# Fitting a nanobody to a bacterial anti-sigma factor antagonist

A site that mixes hydrocarbon with charge poses a chemical problem: a binder must cover the nonpolar atoms without leaving polar groups stranded away from water. The target here, a bacterial anti-sigma factor antagonist, presented such a site, a mostly helical surface with leucine, isoleucine and valine alongside serine, threonine, lysine and arginine.

Target sequence: MELRTTLNDTEMTIALSGELNTLTSPKLAAEIAAHIERINSLIMDFKECDYVSSAGIRVLLSTFKTLKKKQGNMQLINIGENFKEVLDATGLDAVFGLI

Starting nanobody (VHH) sequence: QVQLVESGGGLVQPGGSLRLSCAASGFDFSKYFMNWVRQPPGKGLEWVSGIDRIGFLDTYADSVEGRFTIIRDNDKKMVYLQMTSLKTEDTAVYYCAKDKAGGLWFYLGEGGIYSEGQGTQVTVSS

This is the structural model for those sequences.
């Protein structure tokens, strides 16, 4: 629901608060799109966001691919137990380098 | 021992619909990503769609996005491909395939495409 964005040179940090679901995923996608061309590193902080739907996962995967194509990186930090279970079930923990 | 049996193919007109089924046995089905791949006449294998271990995330080739839907049922050990708005270029033998490697092939396209069953023929023709 709420996003806090911090930019430091070419590194962006987005702290997510609430649920990343079908209704809120477009807001995240728009925030990333507004900056993606100018950054090489994205840190996504899930400390206050433990629910991530398939719509949210598609935004994360699309963003990961975009950054990988330009030799940048995406980090997910402070992952809660429910989100970790989704990452395990989808195999995205391996893709995102968390294992 | 490992068996993937595809069915539900047939002859349909352009714009028509068809539902393919894949019955799995002889392996721990719920631990595998599942894919549909196809082989058009005179061509090699082409990836169509994939689905993660629990059906949380489904993915599609650009050529079928919006027209095809992959569904899995882990209790029945089945994978389905619901096809709508069929075009003549969808004519192919369709195979289901398992992928224990998981996300690298499925999300990044890293690795090979293969088939294991006999497949089911789909022919889209007026």
């Amino acid at each position: 629901m709420e996003l806090r964005t911090t930019l430091n040179d070419t590194e962006m940090t987005i702290a997510l608060s609430g649920e990343l679901n079908t209704l809120t995923s477009p807001k995240l996608a728009a925030e990333i799109a507004a900056h993606i061309e100018r950054i090489n590193s994205l840190i996504m902080d899930f400390k206050e966001c433990d629910y991530v739907s398939s719509a949210g996962i598609r935004v994360l995967l699309s963003t990961f691919k975009t950054l990988k194509k330009k030799q940048g990186n995406m980090q997910l930090i402070n992952i809660g137990e429910n989100f970790k279970e989704v990452l395990d079930a989808t195999g995205l923990d391996a893709v995102f380098g968390l294992i | 021992q490992v068996q993937l049996v595809e069915s539900g193919g047939g002859l349909v007109q352009p714009g028509g619909s068809l539902r393919l089924s894949c019955a799995a046995s002889g392996f721990d089905f719920s631990k595998y990503f599942m894919n549909w791949v196809r082989q058009p006449p005179g061509k090699g294998l082409e990836w169509v769609s994939g689905i993660d271990r629990i059906g949380f995330l489904d993915t599609y080739a650009d050529s079928v996005e919006g027209r095809f839907t992959i569904i899995r049922d882990n209790d029945k050990k089945m994978v389905y491909l619901q096809m709508t708005s069929l075009k003549t270029e969808d004519t192919a033998v369709y195979y289901c395939a398992k992928d224990k490697a998981g996300g690298l092939w499925f999300y990044l396209g890293e690795g090979g495409i293969y088939s294991e069953g006999q497949g089911t023929q789909v022919t889209v023709s007026s």

Nothing was measured at the bench; all structures and effects on binding were computed. Residues are numbered sequentially along each chain, without an antibody numbering scheme. Each mutant was built from and compared with the baseline, the best design up to that point.

## 1. Leu108Trp

Binder Leu108 lay against target Lys65 and Val95. The predicted interface of Leu108Trp was about as good as that of the baseline, which was retained. Tryptophan touched target Lys68 and Val95, while binder Glu110 lost its salt bridge to Lys68 and binder Asp52 lost contact with target Thr90. Gains and losses may have cancelled.

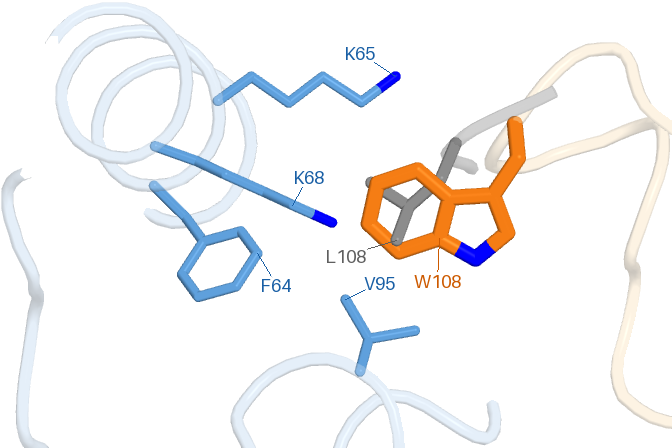
Leu108Trp near Phe64, Lys65, Lys68 and Val95, with the old side chain gray, the new one orange and these target residues blue. Only one of the repeated predictions is pictured each time, with dashes for its possible hydrogen bonds; the discussion ignores those that don't recur across predictions.

## 2. Asp52Thr

Binder Asp52 rested on target Thr90. For predicted binding, Asp52Thr was highly detrimental. The mutant could not be placed reliably on the target, so no contacts were available to explain the loss.

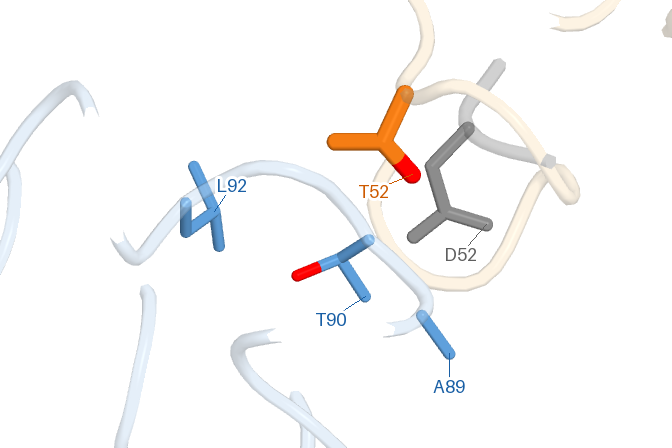
Asp52Thr beside target Ala89, Thr90 and Leu92.

## 3. Phe33Trp + Glu110Ser

Binder Phe33 touched target Thr90, and binder Glu110 formed a salt bridge with target Lys68. The pair left predicted complex formation essentially unaffected and was not kept. Trp33 hydrogen-bonded to the Thr90 backbone and reached target Leu92, Ser110 hydrogen-bonded to Lys68, and binder Arg53 gained contact with Thr90. These additions may have offset the missing salt bridge.

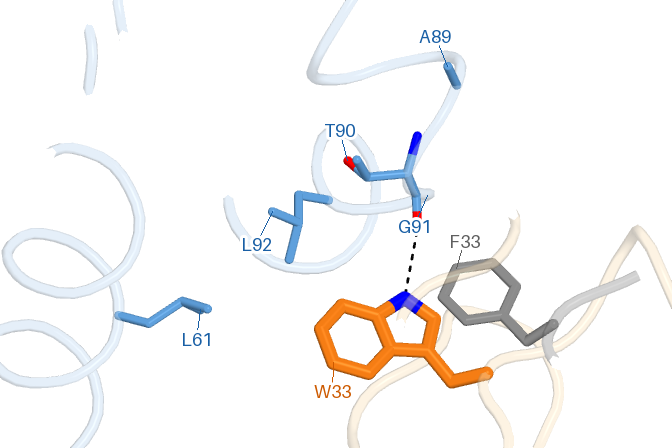
Phe33Trp among target Leu61, Thr90 and Leu92.

## 4. Leu57Ile + Leu104Phe

Binder Leu57 contacted target Ile57 and Arg58, while binder Leu104 only grazed target Val95. Taken as a pair, the replacements appeared to favor binding strongly in the model, and both entered the baseline.

The new isoleucine met target Ser54, Ile57 and Leu92, and Phe104 covered target Leu61 and Leu92. Binder Phe33 also reached Leu92 and Val95, and binder Arg53 gained a backbone-to-backbone hydrogen bond with target Thr90. Fuller burial of the nonpolar patch around Leu92 probably helped, though neither replacement could be credited alone.

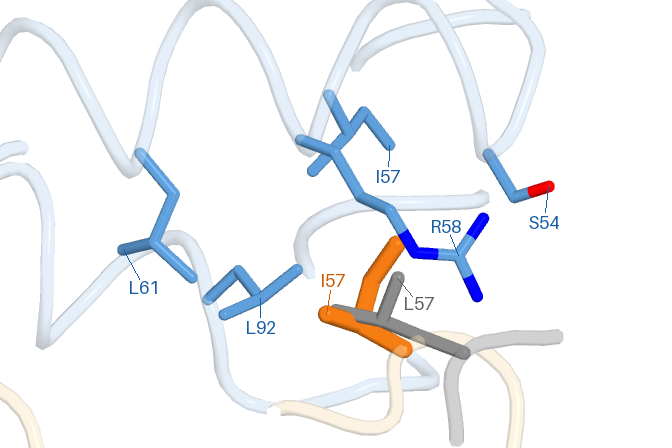
Binder Leu57Ile facing target Ser54, Ile57, Arg58 and Leu92.

## 5. Asp52Phe

Binder Asp52 still sat against target Thr90. Calculations indicated that Asp52Phe strongly disfavored complex formation. No dependable bound arrangement emerged. The ring may have been too bulky, although the similar result with the much smaller threonine suggested that size was not the only issue.

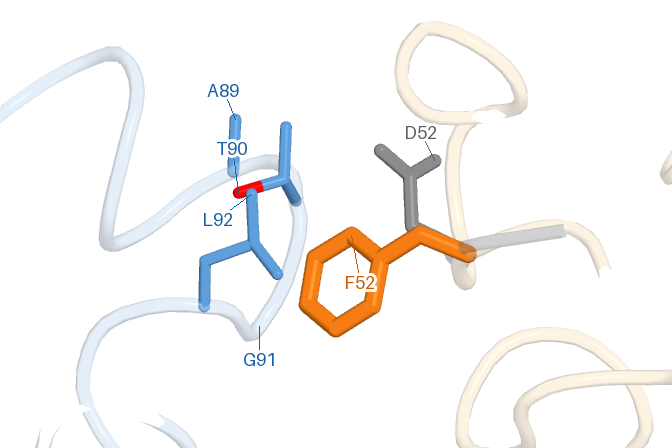
Asp52Phe, overlaid on the earlier design's pose, near target Ala89, Thr90, Gly91 and Leu92.

## 6. Tyr107Asn + Leu108Phe

Binder Tyr107 leaned on target Leu61 and Lys65, and its backbone hydrogen-bonded to that lysine. Binder Leu108 touched target Phe64 and Lys65. The double mutant was predicted to bind neither tighter nor looser, so the baseline stood.

Asn107 had no lasting target contact, and Phe108 touched only Lys65. Binder Phe33 left target Thr90, and binder Phe104 left target Leu61 and Leu92. However, binder Trp105 reached Leu92 and binder Phe106 reached Phe64, so neighboring aromatic residues may have compensated.

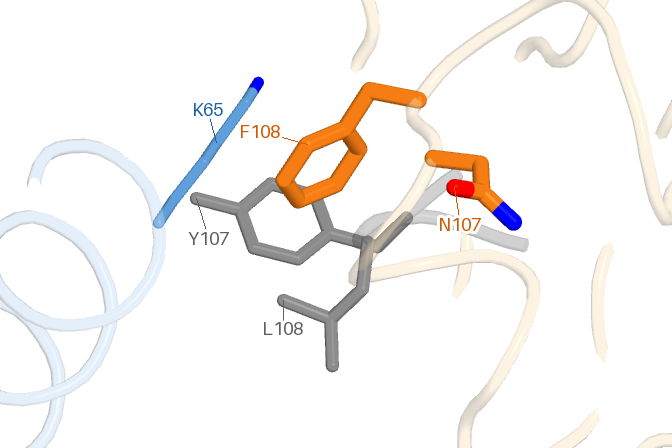
Tyr107Asn + Leu108Phe near target Lys65, with the old binder overlaid on the new pose.

## 7. Ile54Leu + Gly102Gln

Binder Ile54 covered target Ala89 and Thr90, while binder Gly102 just brushed target Ala94 and Val95. The computed interface of this mutant was far worse than that of the baseline. Leu54 retained only Ala89, and Gln102 found no stable partner. Binder Phe33 lost target Leu92 and Val95, and binder Arg53 lost its backbone hydrogen bond to Thr90. This mutant alone could not show which replacement was responsible.

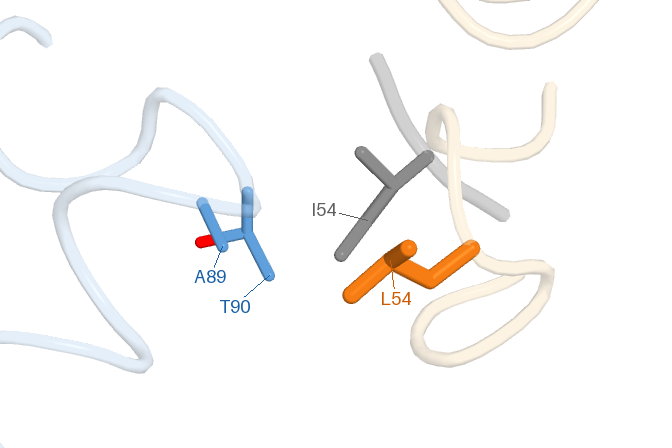
Ile54Leu beside target Ala89 and Thr90.

## 8. Phe56Tyr

Binder Phe56 nestled among target Ser53, Ser54, Ile57, Val86 and Thr90. As far as predicted binding went, Phe56Tyr was neutral, and phenylalanine stayed. Tyrosine kept all those contacts except Ser53 and added a hydrogen bond to the Ser54 backbone. That bond may only have repaid the cost of taking a hydroxyl group out of water.

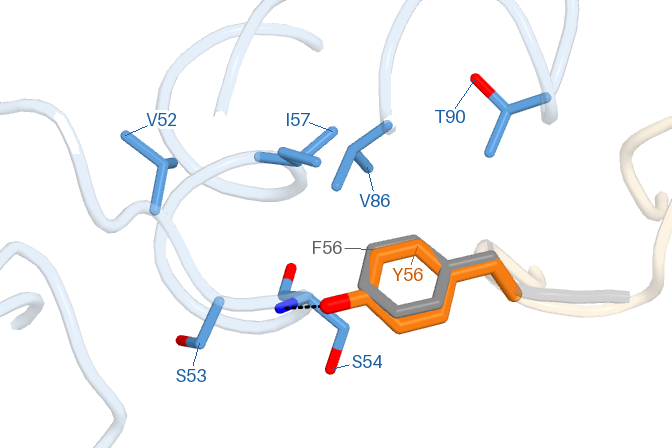
Phe56Tyr among target Ser53, Ser54, Ile57, Val86 and Thr90.

## 9. Ile57Val

The binder's Ile57 touched the target's Ser54, Ile57 and Leu92. Ile57Val was predicted to favor complex formation and was carried forward. Valine touched the same three residues, so the contacts did not explain the gain. It may have fitted with less strain, keeping isoleucine's branch near the backbone while being one carbon smaller.

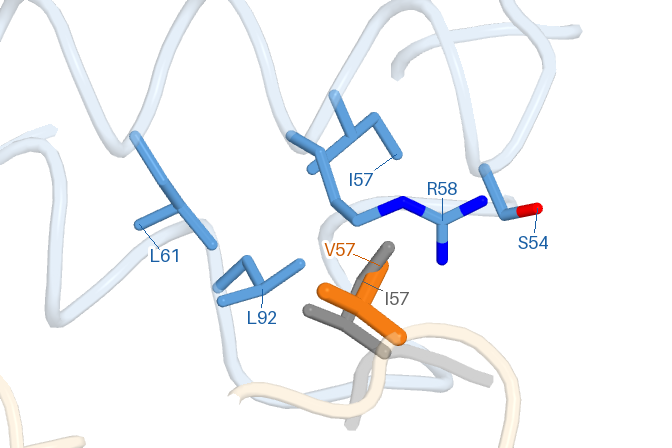
Binder Ile57Val facing target Ser54, Ile57 and Leu92.

## 10. Asp52Leu

Binder Asp52 had target Thr90 as its only partner across the interface. Taken on its own, Asp52Leu appeared to disfavor binding greatly in the model. Leucine touched both Thr90 and target Leu92, but binder Val57 and Phe104 lost their hold on Leu92. The extra nonpolar contact may have displaced better ones, and removing the carboxylate may have carried its own cost.

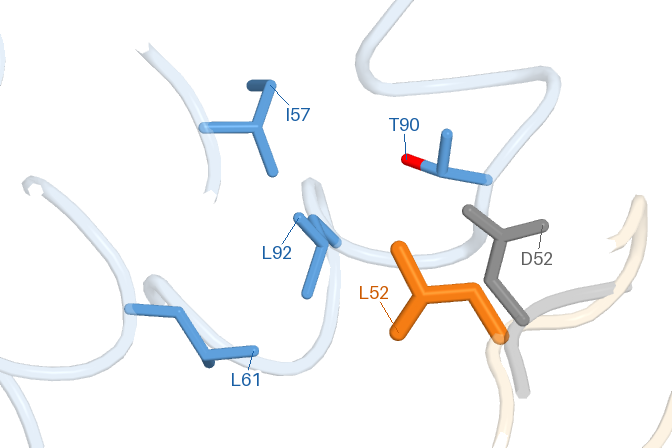
Asp52Leu near target Ile57, Leu61, Thr90 and Leu92.

## 11. Arg53Leu

Binder Arg53 lay over target Thr90 and Gly91, hydrogen-bonded to the backbone of target Asp88, and shared a backbone-to-backbone bond with Thr90. Calculations indicated that Arg53Leu favored complex formation, and this mutant became the baseline.

Leucine gave up the Asp88 bond but kept the rest. Perhaps it supplied similar packing without the cost of immobilizing and partly dehydrating a long, charged side chain.

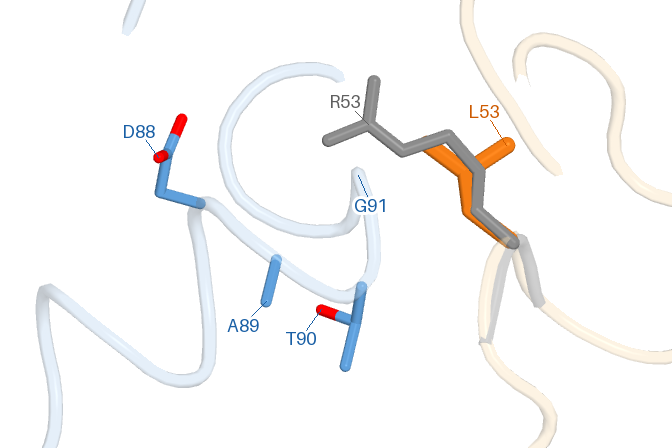
Arg53Leu alongside target Asp88, Ala89, Thr90 and Gly91.

## 12. Asp52Gln

Here binder Asp52, in contact with target Thr90, was exchanged for a longer, uncharged amide. Asp52Gln was predicted to make the nanobody a far looser binder. Its position on the target was uncertain, but the result suggested that polarity alone could not substitute for aspartate.

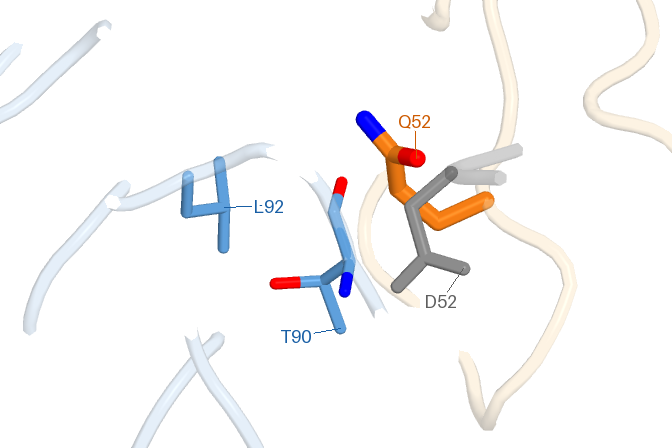
Asp52Gln next to target Thr90 and Leu92.

## 13. Ile54Leu

Binder Ile54, which spanned target Ala89 and Thr90, was now replaced alone. The modelled interface of Ile54Leu was much poorer than that of the baseline. Leucine again held only Ala89, and binder Glu110 lost its packing against target Lys68. Because the two side chains are isomers, the position of the branch probably mattered. This replacement could also have accounted for the loss in mutant 7.

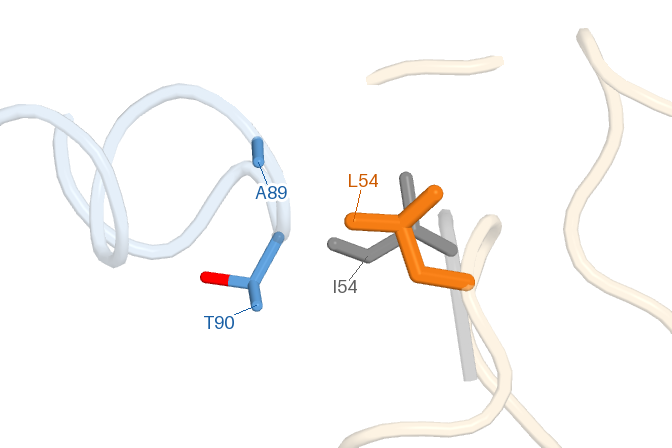
Ile54Leu with target Ala89 and Thr90.

## 14. Leu53Tyr

Binder Leu53 rested on target Thr90 and Gly91, its backbone hydrogen-bonded to that of Thr90. For binding the target, Leu53Tyr was predicted to be detrimental. Tyrosine made the same contacts, leaving the cause unclear. A rigid ring may have suited this surface less well than a compact aliphatic group.

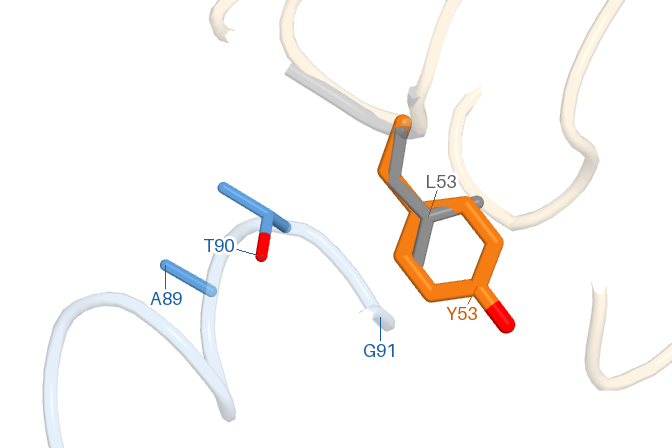
Leu53Tyr over target Ala89, Thr90 and Gly91.

## 15. Phe56Asp

Binder Phe56 contacted target Ser53, Ser54, Ile57, Val86 and Thr90. Phe56Asp was computed to disfavor complex formation severely, and no trustworthy complex resulted. Since tyrosine had been tolerated, the likely problem was trading a broad ring for a small, charged group beside nonpolar Ile57 and Val86.

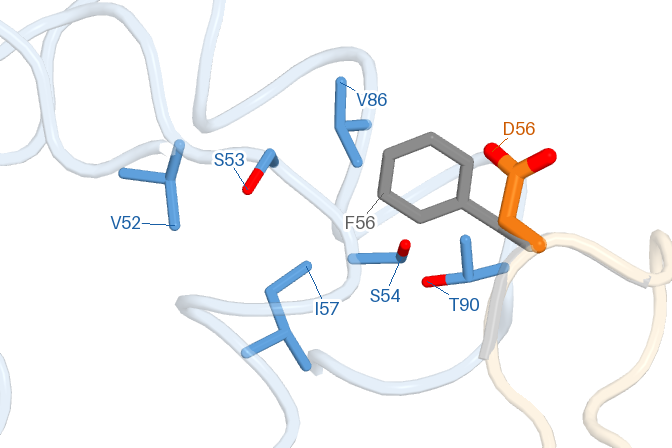
Phe56Asp, superimposed on the earlier design's pose, among target Ser54, Ile57, Val86 and Thr90.

## 16. Phe56Ser + Tyr107Asp

Binder Phe56 occupied that same patch, while binder Tyr107 touched target Leu61 and Lys65 and made a backbone hydrogen bond to the latter. Taken together, the replacements appeared to disfavor modelled binding strongly. The bound geometry was unresolved. Losing the ring at position 56 was a plausible cause, but the effect of Tyr107Asp could not be separated from it.

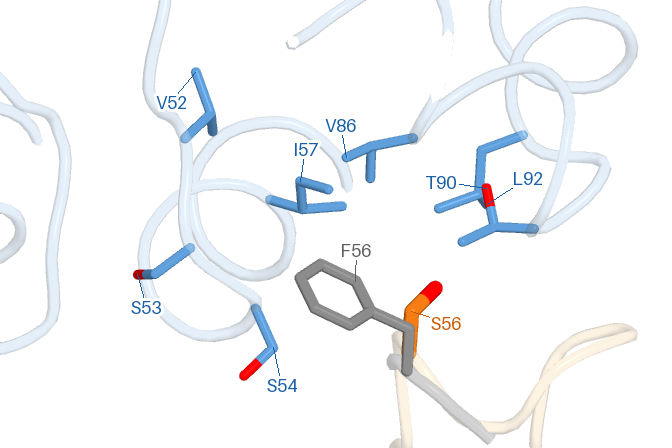
Phe56Ser, placed on the earlier design's pose, near target Ser54, Ile57, Val86 and Thr90.

## 17. Asp52Tyr + Glu110Tyr

Binder Asp52 adjoined target Thr90, and binder Glu110 lay against target Lys68 in a salt bridge. Calculations indicated that the pair greatly disfavored complex formation. No convincing placement was found. The result matched every other loss of Asp52, although Glu110Tyr may also have contributed.

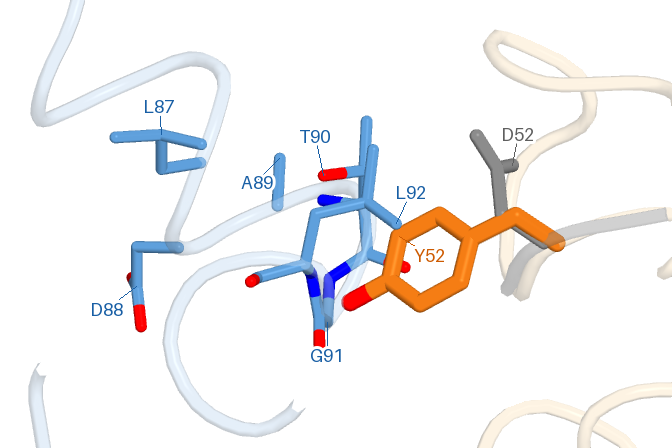
Asp52Tyr, overlaid on the earlier design's pose, near target Asp88, Ala89, Thr90 and Leu92.

## What the target wants from a binder

The best design overall carried Arg53Leu + Leu57Val + Leu104Phe. It was predicted to bind far better than the starting nanobody, and its interface was modelled with confidence.

Final sequence: QVQLVESGGGLVQPGGSLRLSCAASGFDFSKYFMNWVRQPPGKGLEWVSGIDLIGFVDTYADSVEGRFTIIRDNDKKMVYLQMTSLKTEDTAVYYCAKDKAGGFWFYLGEGGIYSEGQGTQVTVSS

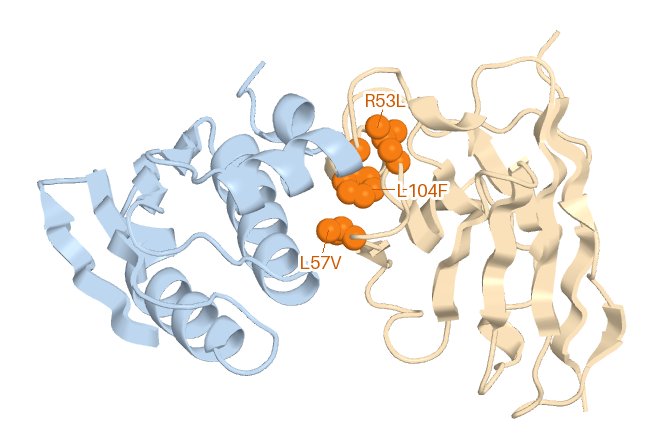
The final complex, with the target pale blue, the binder pale orange and the side chains that differ from the start as orange spheres.

The predictions favored closely fitted, largely nonpolar packing around target Thr90 and across target Ile57, Leu61 and Leu92. On the binder, this meant leucine at 53 over arginine or tyrosine, isoleucine at 54, an aromatic ring at 56, and valine at 57 over isoleucine. Phe33 and Phe104 completed the cover over Leu92, although the benefit of Phe104 was never isolated. Aspartate at 52 was strongly preferred to every alternative tried, for reasons its modest contact did not reveal.

Elsewhere, binder Asp58 and Glu110 paired with target Arg58 and Lys68, and binder Tyr107 and Leu108 lay against target Lys65. Asp58 was never varied, while positions 33, 107, 108 and 110 accepted some replacements without predicted gain.

The predictions argued against replacing binder Asp52, moving the branch of Ile54 or removing the ring of Phe56. They also gave no reason to add bulk or hydrogen bonds for their own sake, and favored side chains whose shape let neighboring contacts survive.